The chemical problem at this site was how to cover a protein surface where greasy and charged side chains lie side by side. Burying the greasy ones pays, but burying a charge without a partner is costly. The target was a DUF1822 family protein from Cyanophyceae, possibly just one domain of it, and the binder was a nanobody. Every structure and outcome I describe was computed rather than measured, so take each as a plausible but untested prediction.

The target sequence was: MKLIFSVRTDPQPSEPTVKRAKLFDVEFQLGRQPAVLLMAITPETEQKVGVLVQLHPANGETYLPTNFQLSLLTETGEILQTVQSRSQDNYIQLKRFRGLVGERFNLQLRLGSTSIKESFTI

The starting nanobody was: QVQLQESGGGLVQAGGSLRLSCTYSGQILGIDAMGWFRQAPGKERETVATIDTFDGRTQYADAVKGRFTISRDNAKDTVYLEMNSLKPEDTAVYYCASIIIIDDGERRYNWGQGTQVTVSS

Predicted starting complex, target first:
Amino acid sequence: MKLIFSVRTDPQPSEPTVKRAKLFDVEFQLGRQPAVLLMAITPETEQKVGVLVQLHPANGETYLPTNFQLSLLTETGEILQTVQSRSQDNYIQLKRFRGLVGERFNLQLRLGSTSIKESFTI
Amino acid sequence: QVQLQESGGGLVQAGGSLRLSCTYSGQILGIDAMGWFRQAPGKERETVATIDTFDGRTQYADAVKGRFTISRDNAKDTVYLEMNSLKPEDTAVYYCASIIIIDDGERRYNWGQGTQVTVSS
Repeated sequence: MKLIFSVRTDPQPSEPTVKRAKLFDVEFQLGRQPAVLLMAITPETEQKVGVLVQLHPANGETYLPTNFQLSLLTETGEILQTVQSRSQDNYIQLKRFRGLVGERFNLQLRLGSTSIKESFTI
Repeated sequence: QVQLQESGGGLVQAGGSLRLSCTYSGQILGIDAMGWFRQAPGKERETVATIDTFDGRTQYADAVKGRFTISRDNAKDTVYLEMNSLKPEDTAVYYCASIIIIDDGERRYNWGQGTQVTVSS
């Protein structure tokens, strides 16, 4: 899957370090359910980034379907976090996590019997 | 994988002070907190102090509150335990650990090798 990215500029912090998030939008189709994965990657040091991941409904819909699962996995498939939508969730979000530049992780989306797993390198 | 290197242990007189250091290297994916733990001979390993990797919130065991301080230097990937007013009952092997909180409080630990602290009268 190819990602198409747009970069948004955050306000400059009062400290000398400039920190800008890179924002990623990825559209998915799980069976008959479209969805959008949003990812913000913020530099913290030269070697460390903070990562925020959200799952949103697509096509102007207000809510995710119930029991839509988003999981953070290590490169080898070990589960680090799992979150799941409830009725009337506008989005779900992983707990913010940190990684090193060059670290790999997987995000897994699951709805019913359908799942998709996507690999990322920081 | 993540590697943890403790240092700063040793022999100290009661009432003395000691500073432990834990340098972290390798993969940090998903680590929520760092902590110091200790294990005295014949006893189970117990939590001494923890520090959240994002907001720096700390927690301490009752036995060490007011005497020990956990802190971190994010630029150096190092967590410290400042130990003051040491007592013979503080004698133990002290371990640094990384902590991943997965779901509903399930925790995964990655342990360092430990450093001996001995407090004599």

Numbering runs sequentially along each chain and follows no antibody scheme. At the start, the binder's CDR1 and CDR2 loops lay mainly along the target's stretch from Lys95 to Phe105, while CDR3 reached toward Glu78 and Leu80. Each mutant was built on the best design so far, the incumbent, and compared with it.

The first mutant changed leucine 29 to glycine and phenylalanine 54 to tyrosine. Leu29 had nestled against the target's Leu80, Phe97 and Phe105, with a backbone hydrogen bond to Glu103, and Phe54 had lain along Arg96, Phe97 and Arg98. I'd call the pair a heavy loser for predicted binding. No reliable pose emerged. Stripping away the leucine side chain probably left a hydrophobic gap, though the tyrosine may share the blame.

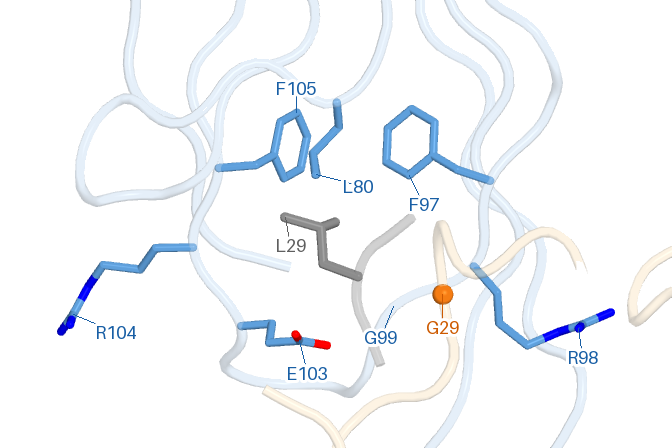
Leucine 29 to glycine, overlaid on the earlier pose near Leu80, Phe97 and Phe105, with the old side chain gray, the new one orange and target residues blue. Each close-up shows one of several predicted models, with close polar atoms joined by dashes; a bond that most other predictions lack is treated as absent in the text.

Next came phenylalanine 54 to arginine with isoleucine 101 to leucine. Phe54 had the same neighbors, and the backbone of Ile101 had hydrogen-bonded to the target's Lys95. Given these substitutions, the mutant was expected to fall far short of the incumbent. It could not be placed with confidence. A positive charge between two target arginines seemed a likely irritant, but the two changes were not separated.

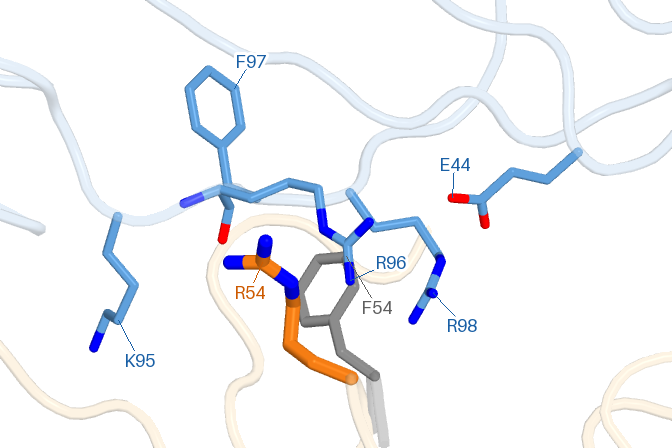
Phenylalanine 54 to arginine, overlaid on the earlier pose near Arg96, Phe97 and Arg98.

Isoleucine 102 to tyrosine altered a CDR3 residue that only grazed the target's strand from Ile79 to Thr82. When it was introduced, predicted binding weakened and the pose became uncertain. Such light contacts explained little, though a large ring may have been hard to fit there.

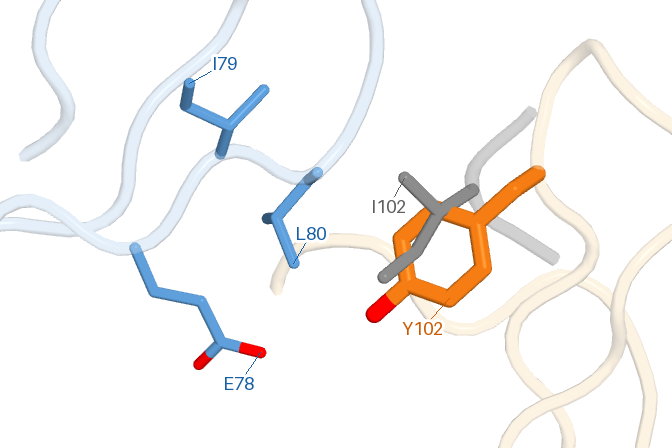
Isoleucine 102 to tyrosine, with the target's Glu78, Ile79 and Leu80.

Aspartate 32 to arginine reversed a CDR1 charge that had formed a salt bridge with the target's Lys95. The predicted effect was strongly unfavorable. No dependable pose remained, presumably because a long cation now faced Lys95 and Arg96.

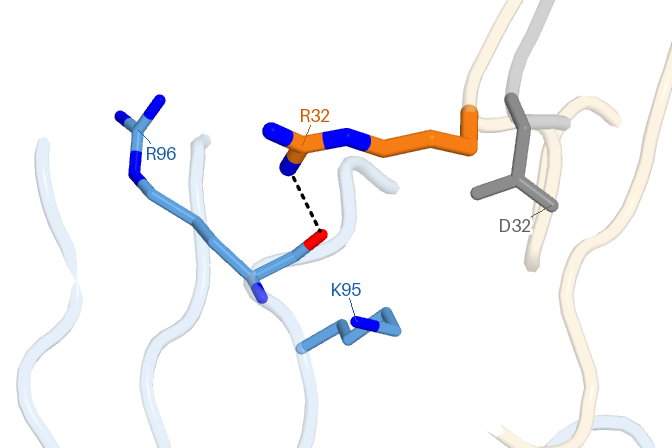
Aspartate 32 to arginine, with the target's Lys95 and Arg96.

Phenylalanine 54 to leucine exchanged the ring lying on the target's Arg96, Phe97 and Arg98 for a branched aliphatic group. I'd count it a loser for predicted binding. The model found no convincing pose, which suggested that hydrophobicity alone was not enough here.

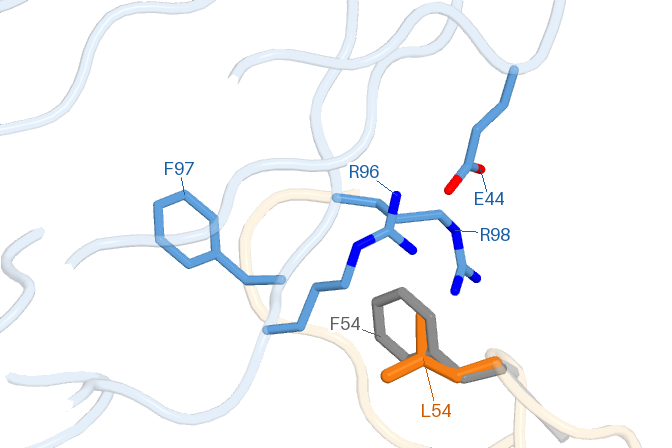
Phenylalanine 54 to leucine, with the target's Arg96, Phe97 and Arg98.

Aspartate 103 to asparagine neutralized a binder residue in CDR3 that just brushed the target's Thr82. This mutant was expected to surpass the incumbent, and it took its place. The asparagine made no lasting contact with the target, so the contacts did not explain the gain.

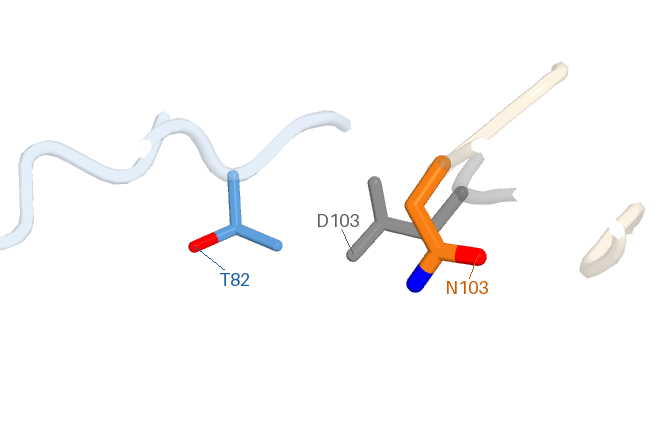
Aspartate 103 to asparagine, with the target's Thr82.

Leucine 29 to aspartate put a carboxylate where the binder had met the target's Leu80, Phe97 and Phe105. With it, modelled binding weakened drastically. There was no trustworthy pose. I inferred that the charge would have to shed its water among nonpolar groups, with nothing to repay the cost.

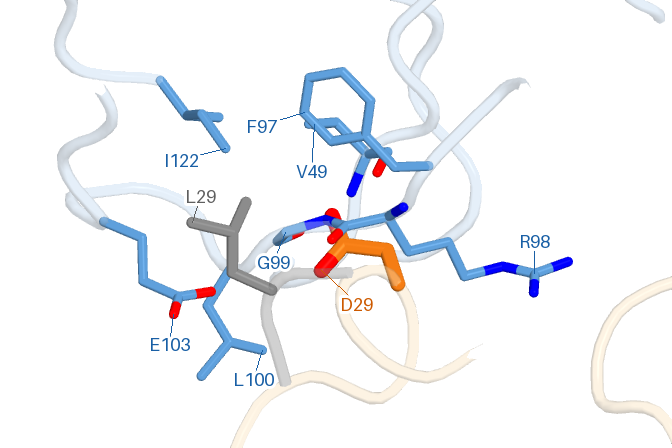
Leucine 29 to aspartate, overlaid on the earlier pose near Phe97, Leu100 and Glu103.

Glutamine 27 to histidine arrived with phenylalanine 54 to asparagine. Gln27 had rested on the target's Glu103, and Phe54 on Arg96 through Arg98. The prediction was sharply unfavorable, and no settled pose was found. Losing the ring was a plausible cause, given the earlier leucine result, but the histidine was never tested alone.

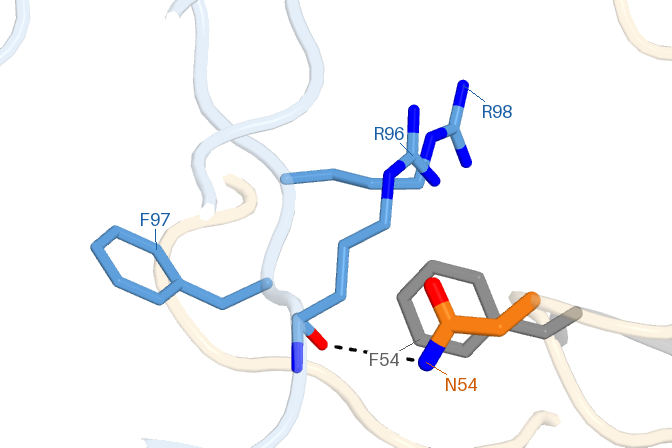
Phenylalanine 54 to asparagine, with the target's Arg96, Phe97 and Arg98.

Threonine 53 to leucine changed a CDR2 residue whose backbone hydrogen-bonded to the target's Arg98. I'd call it a winner for predicted binding, and it was carried forward. The hydrogen bond survived, while Gln27 slipped off the target's Glu103. No new contact accounted for the gain, although leucine could plausibly shelter the aliphatic stem of the arginine.

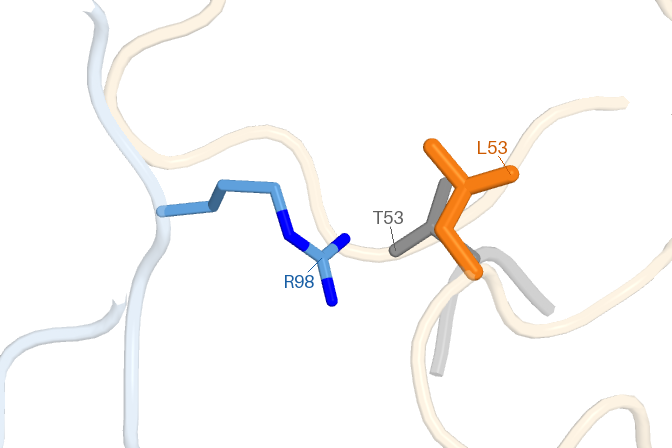
Threonine 53 to leucine, with the target's Arg98.

Leucine 29 to threonine offered the target's Leu80, Phe97 and Phe105 a shorter, partly polar partner. The mutant was expected to trail the incumbent by a wide margin. Again the pose was unreliable. Like glycine and aspartate, threonine probably lacked the nonpolar reach to fill this spot.

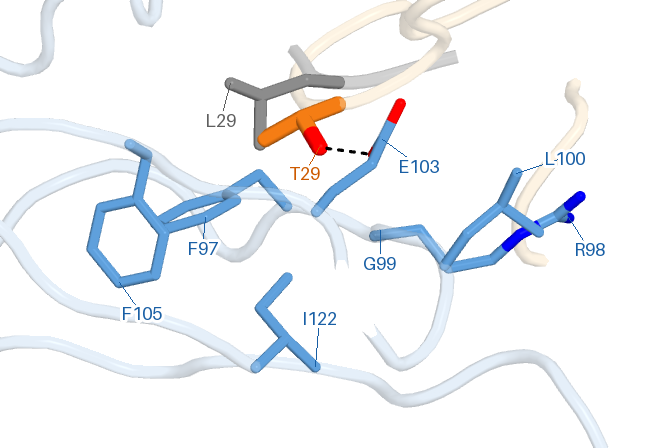
Leucine 29 to threonine, with the target's Phe97, Glu103 and Phe105.

Glycine 30 to isoleucine was paired with isoleucine 102 to leucine. Gly30 had lightly touched the target's Leu80, Phe97 and Arg98. Ile102 by now leaned on Leu80 and shared a backbone hydrogen bond with Thr82. When both went in, computed binding dropped steeply, with no credible pose. Crowding at position 30 or altered branching at 102 could each have been responsible.

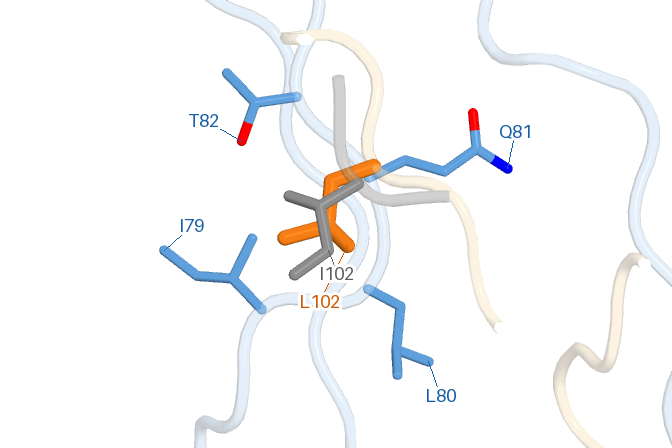
Isoleucine 102 to leucine, overlaid on the earlier pose near Leu80, Gln81 and Thr82.

Aspartate 32 to serine came with arginine 108 to lysine. Asp32 had paired with the target's Lys95, while Arg108 had packed and formed a salt bridge with Glu78 and hydrogen-bonded to the backbone of Ile79. The predicted effect was favorable, and this became the incumbent. Ser32 sat against Lys95 and hydrogen-bonded to the backbone of Arg96, and Lys108 kept only the salt bridge. The binder's Asp52 took over the pairing with Lys95, and Gly30 and Ile31 gained backbone hydrogen bonds to Arg98, although Asn74 lost one to Lys48. CDR1 may have seated more closely, but neither substitution could claim the credit alone.

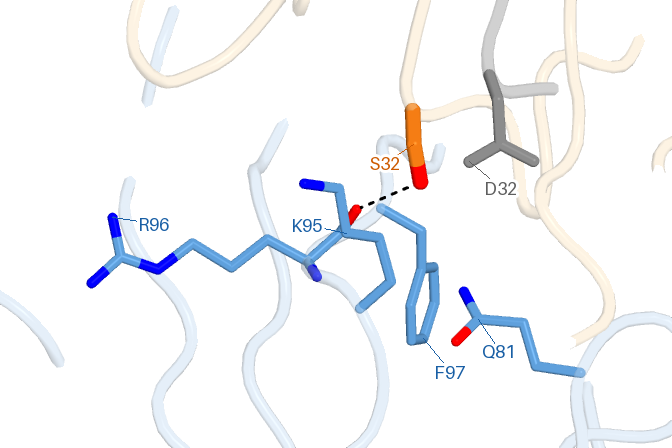
Aspartate 32 to serine, with the target's Lys95, Arg96 and Phe97.

Isoleucine 102 to threonine shrank the residue that met the target's Leu80 and Thr82. I'd rate it a severe loser for predicted binding. The mutant had no well-defined pose. Since threonine keeps the branch near the backbone, and tyrosine had also fared poorly, I suspected that isoleucine's size and nonpolar character both mattered.

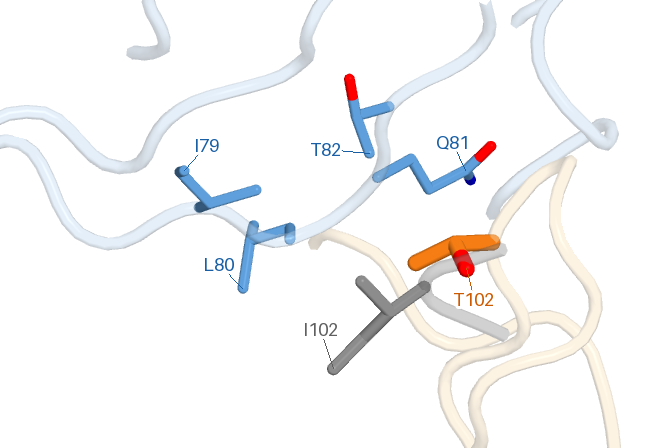
Isoleucine 102 to threonine, overlaid on the earlier pose near Leu80, Gln81 and Thr82.

Arginine 107 to phenylalanine replaced a CDR3 residue with no persistent target contact. Given this substitution, the mutant was expected to outdo the incumbent, and it was kept. The ring settled on Leu3 and Phe5 near the target's N-terminus. Around it, the binder's Ala33 gained contact with Phe5, Thr50 with Leu3, and Thr47 with Met1. It seemed to have recruited a second hydrophobic patch.

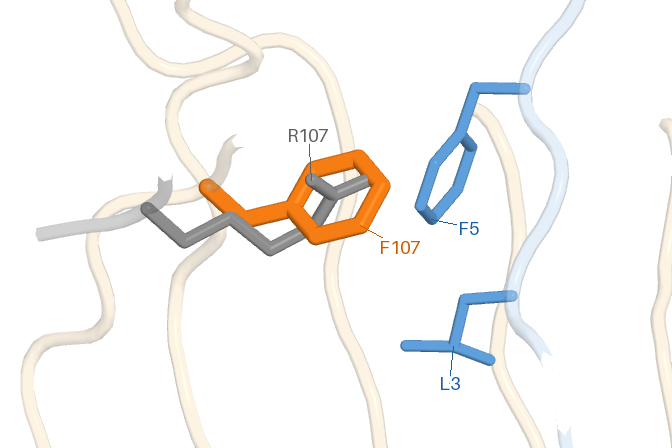
Arginine 107 to phenylalanine, with the target's Leu3 and Phe5.

Phenylalanine 107 to glutamate then swapped that ring on Leu3 and Phe5 for an acid. Predicted binding was greatly weakened. The glutamate held no stable contact, and Ala33, Thr47 and Thr50 lost their new ones. With neither charge engaging it, the patch apparently needed a nonpolar partner here.

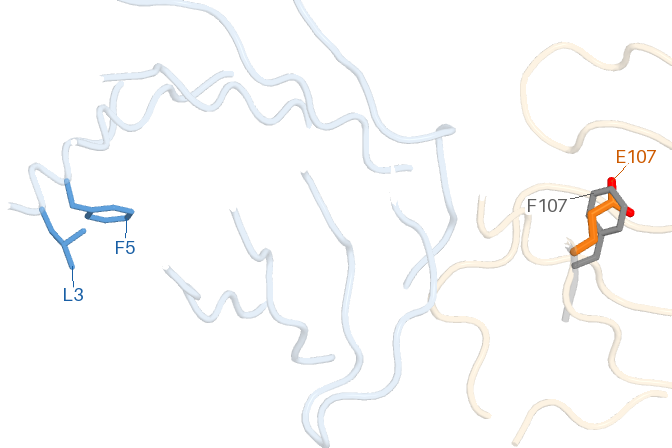
Phenylalanine 107 to glutamate, with the target's Leu3 and Phe5.

Phenylalanine 54 to leucine was tried again in this newer background, where the ring touched the target's Gly50 as well as Arg96, Phe97 and Arg98. The predicted effect was unfavorable. Leucine kept those three neighbors but missed Gly50, and the binder's Ile102 came off Leu80. The longer, flatter ring probably fitted the surface better.

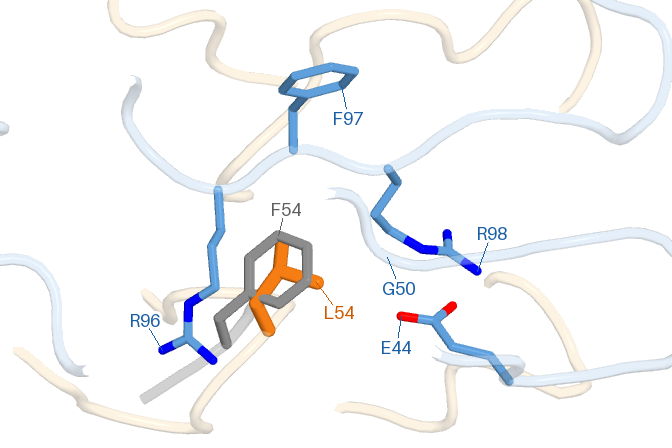
Phenylalanine 54 to leucine, with the target's Gly50, Arg96, Phe97 and Arg98.

Threonine 50 to glutamine was combined with aspartate 52 to threonine. Thr50 had contacted the target's Leu3 and Phe5, and Asp52 had supplied the salt bridge to Lys95. I'd call the combination a major loser for predicted binding. Both new residues touched only Phe5. The binder's Ile102 picked up Gln81, but Ile31 lost its bond to Arg98, and Gln59 let go of Leu3 and Ile4. Losing the salt bridge and disturbing the N-terminal patch may both have contributed.

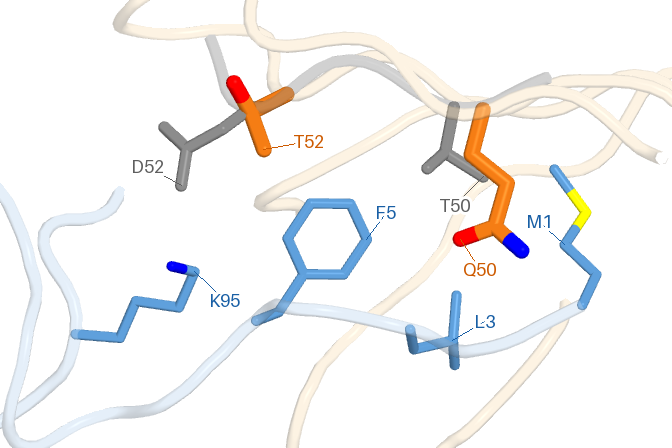
Threonine 50 to glutamine and aspartate 52 to threonine, with the target's Leu3, Phe5 and Lys95.

Glutamine 27 to serine shortened a residue that by then only skimmed the target's Glu103. The mutant was expected to roughly equal the incumbent, which stayed. Serine hydrogen-bonded to Glu103, while the binder's Ile102 lost contact with Leu80. The two may have offset each other, or an exposed hydrogen bond may simply have been worth little.

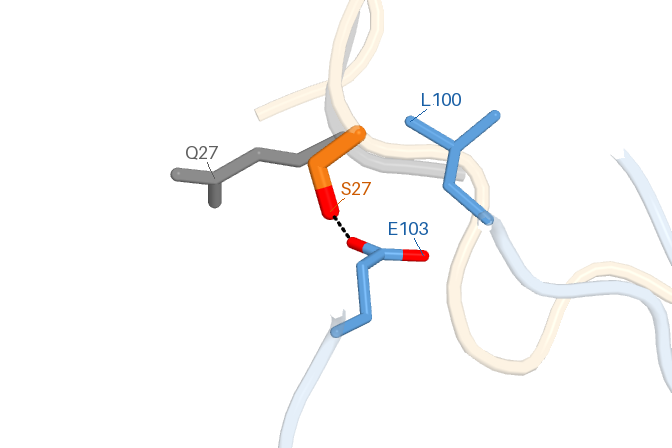
Glutamine 27 to serine, with the target's Leu100 and Glu103.

The best design overall therefore carried five substitutions: aspartate 32 to serine, threonine 53 to leucine, aspartate 103 to asparagine, arginine 107 to phenylalanine and arginine 108 to lysine. It was predicted to bind far better than the start, with a confidently modelled interface.

Its sequence was: QVQLQESGGGLVQAGGSLRLSCTYSGQILGISAMGWFRQAPGKERETVATIDLFDGRTQYADAVKGRFTISRDNAKDTVYLEMNSLKPEDTAVYYCASIIIINDGEFKYNWGQGTQVTVSS

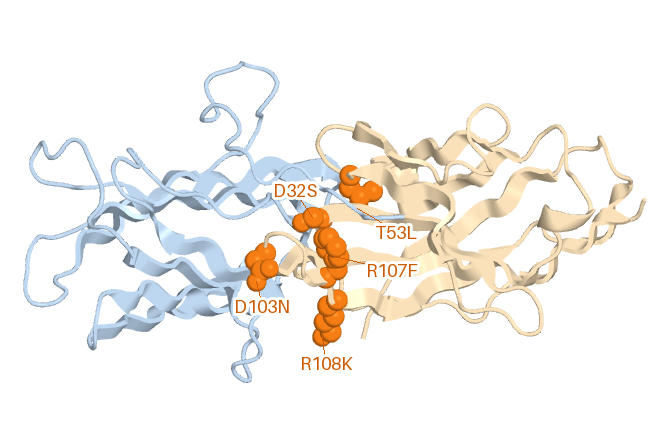
The whole final complex, with the target pale blue, the binder pale orange and side chains that differ from the start as orange spheres.

So what did this target want? The predictions favored nonpolar side chains of the right shape at four binder positions: leucine at 29 against the target's Leu80, Phe97 and Phe105, phenylalanine at 54 along Arg96 to Arg98, isoleucine at 102 on Leu80, and phenylalanine at 107 on Leu3 and Phe5. They also favored leucine at 53, which ended up against Arg98, and neutral asparagine at 103.

Around that core, the preferred model had a small polar residue at 32, backbone hydrogen bonds from 30 and 31 to Arg98, acids at 52 and 77 facing Lys95 and Lys48, and a base at 108 facing Glu78, though these features were not isolated. The predictions argued against short or polar residues at 29, giving up the ring at 54, tyrosine or threonine at 102, a charge at 107, and arginine at 32, where the target was already positive.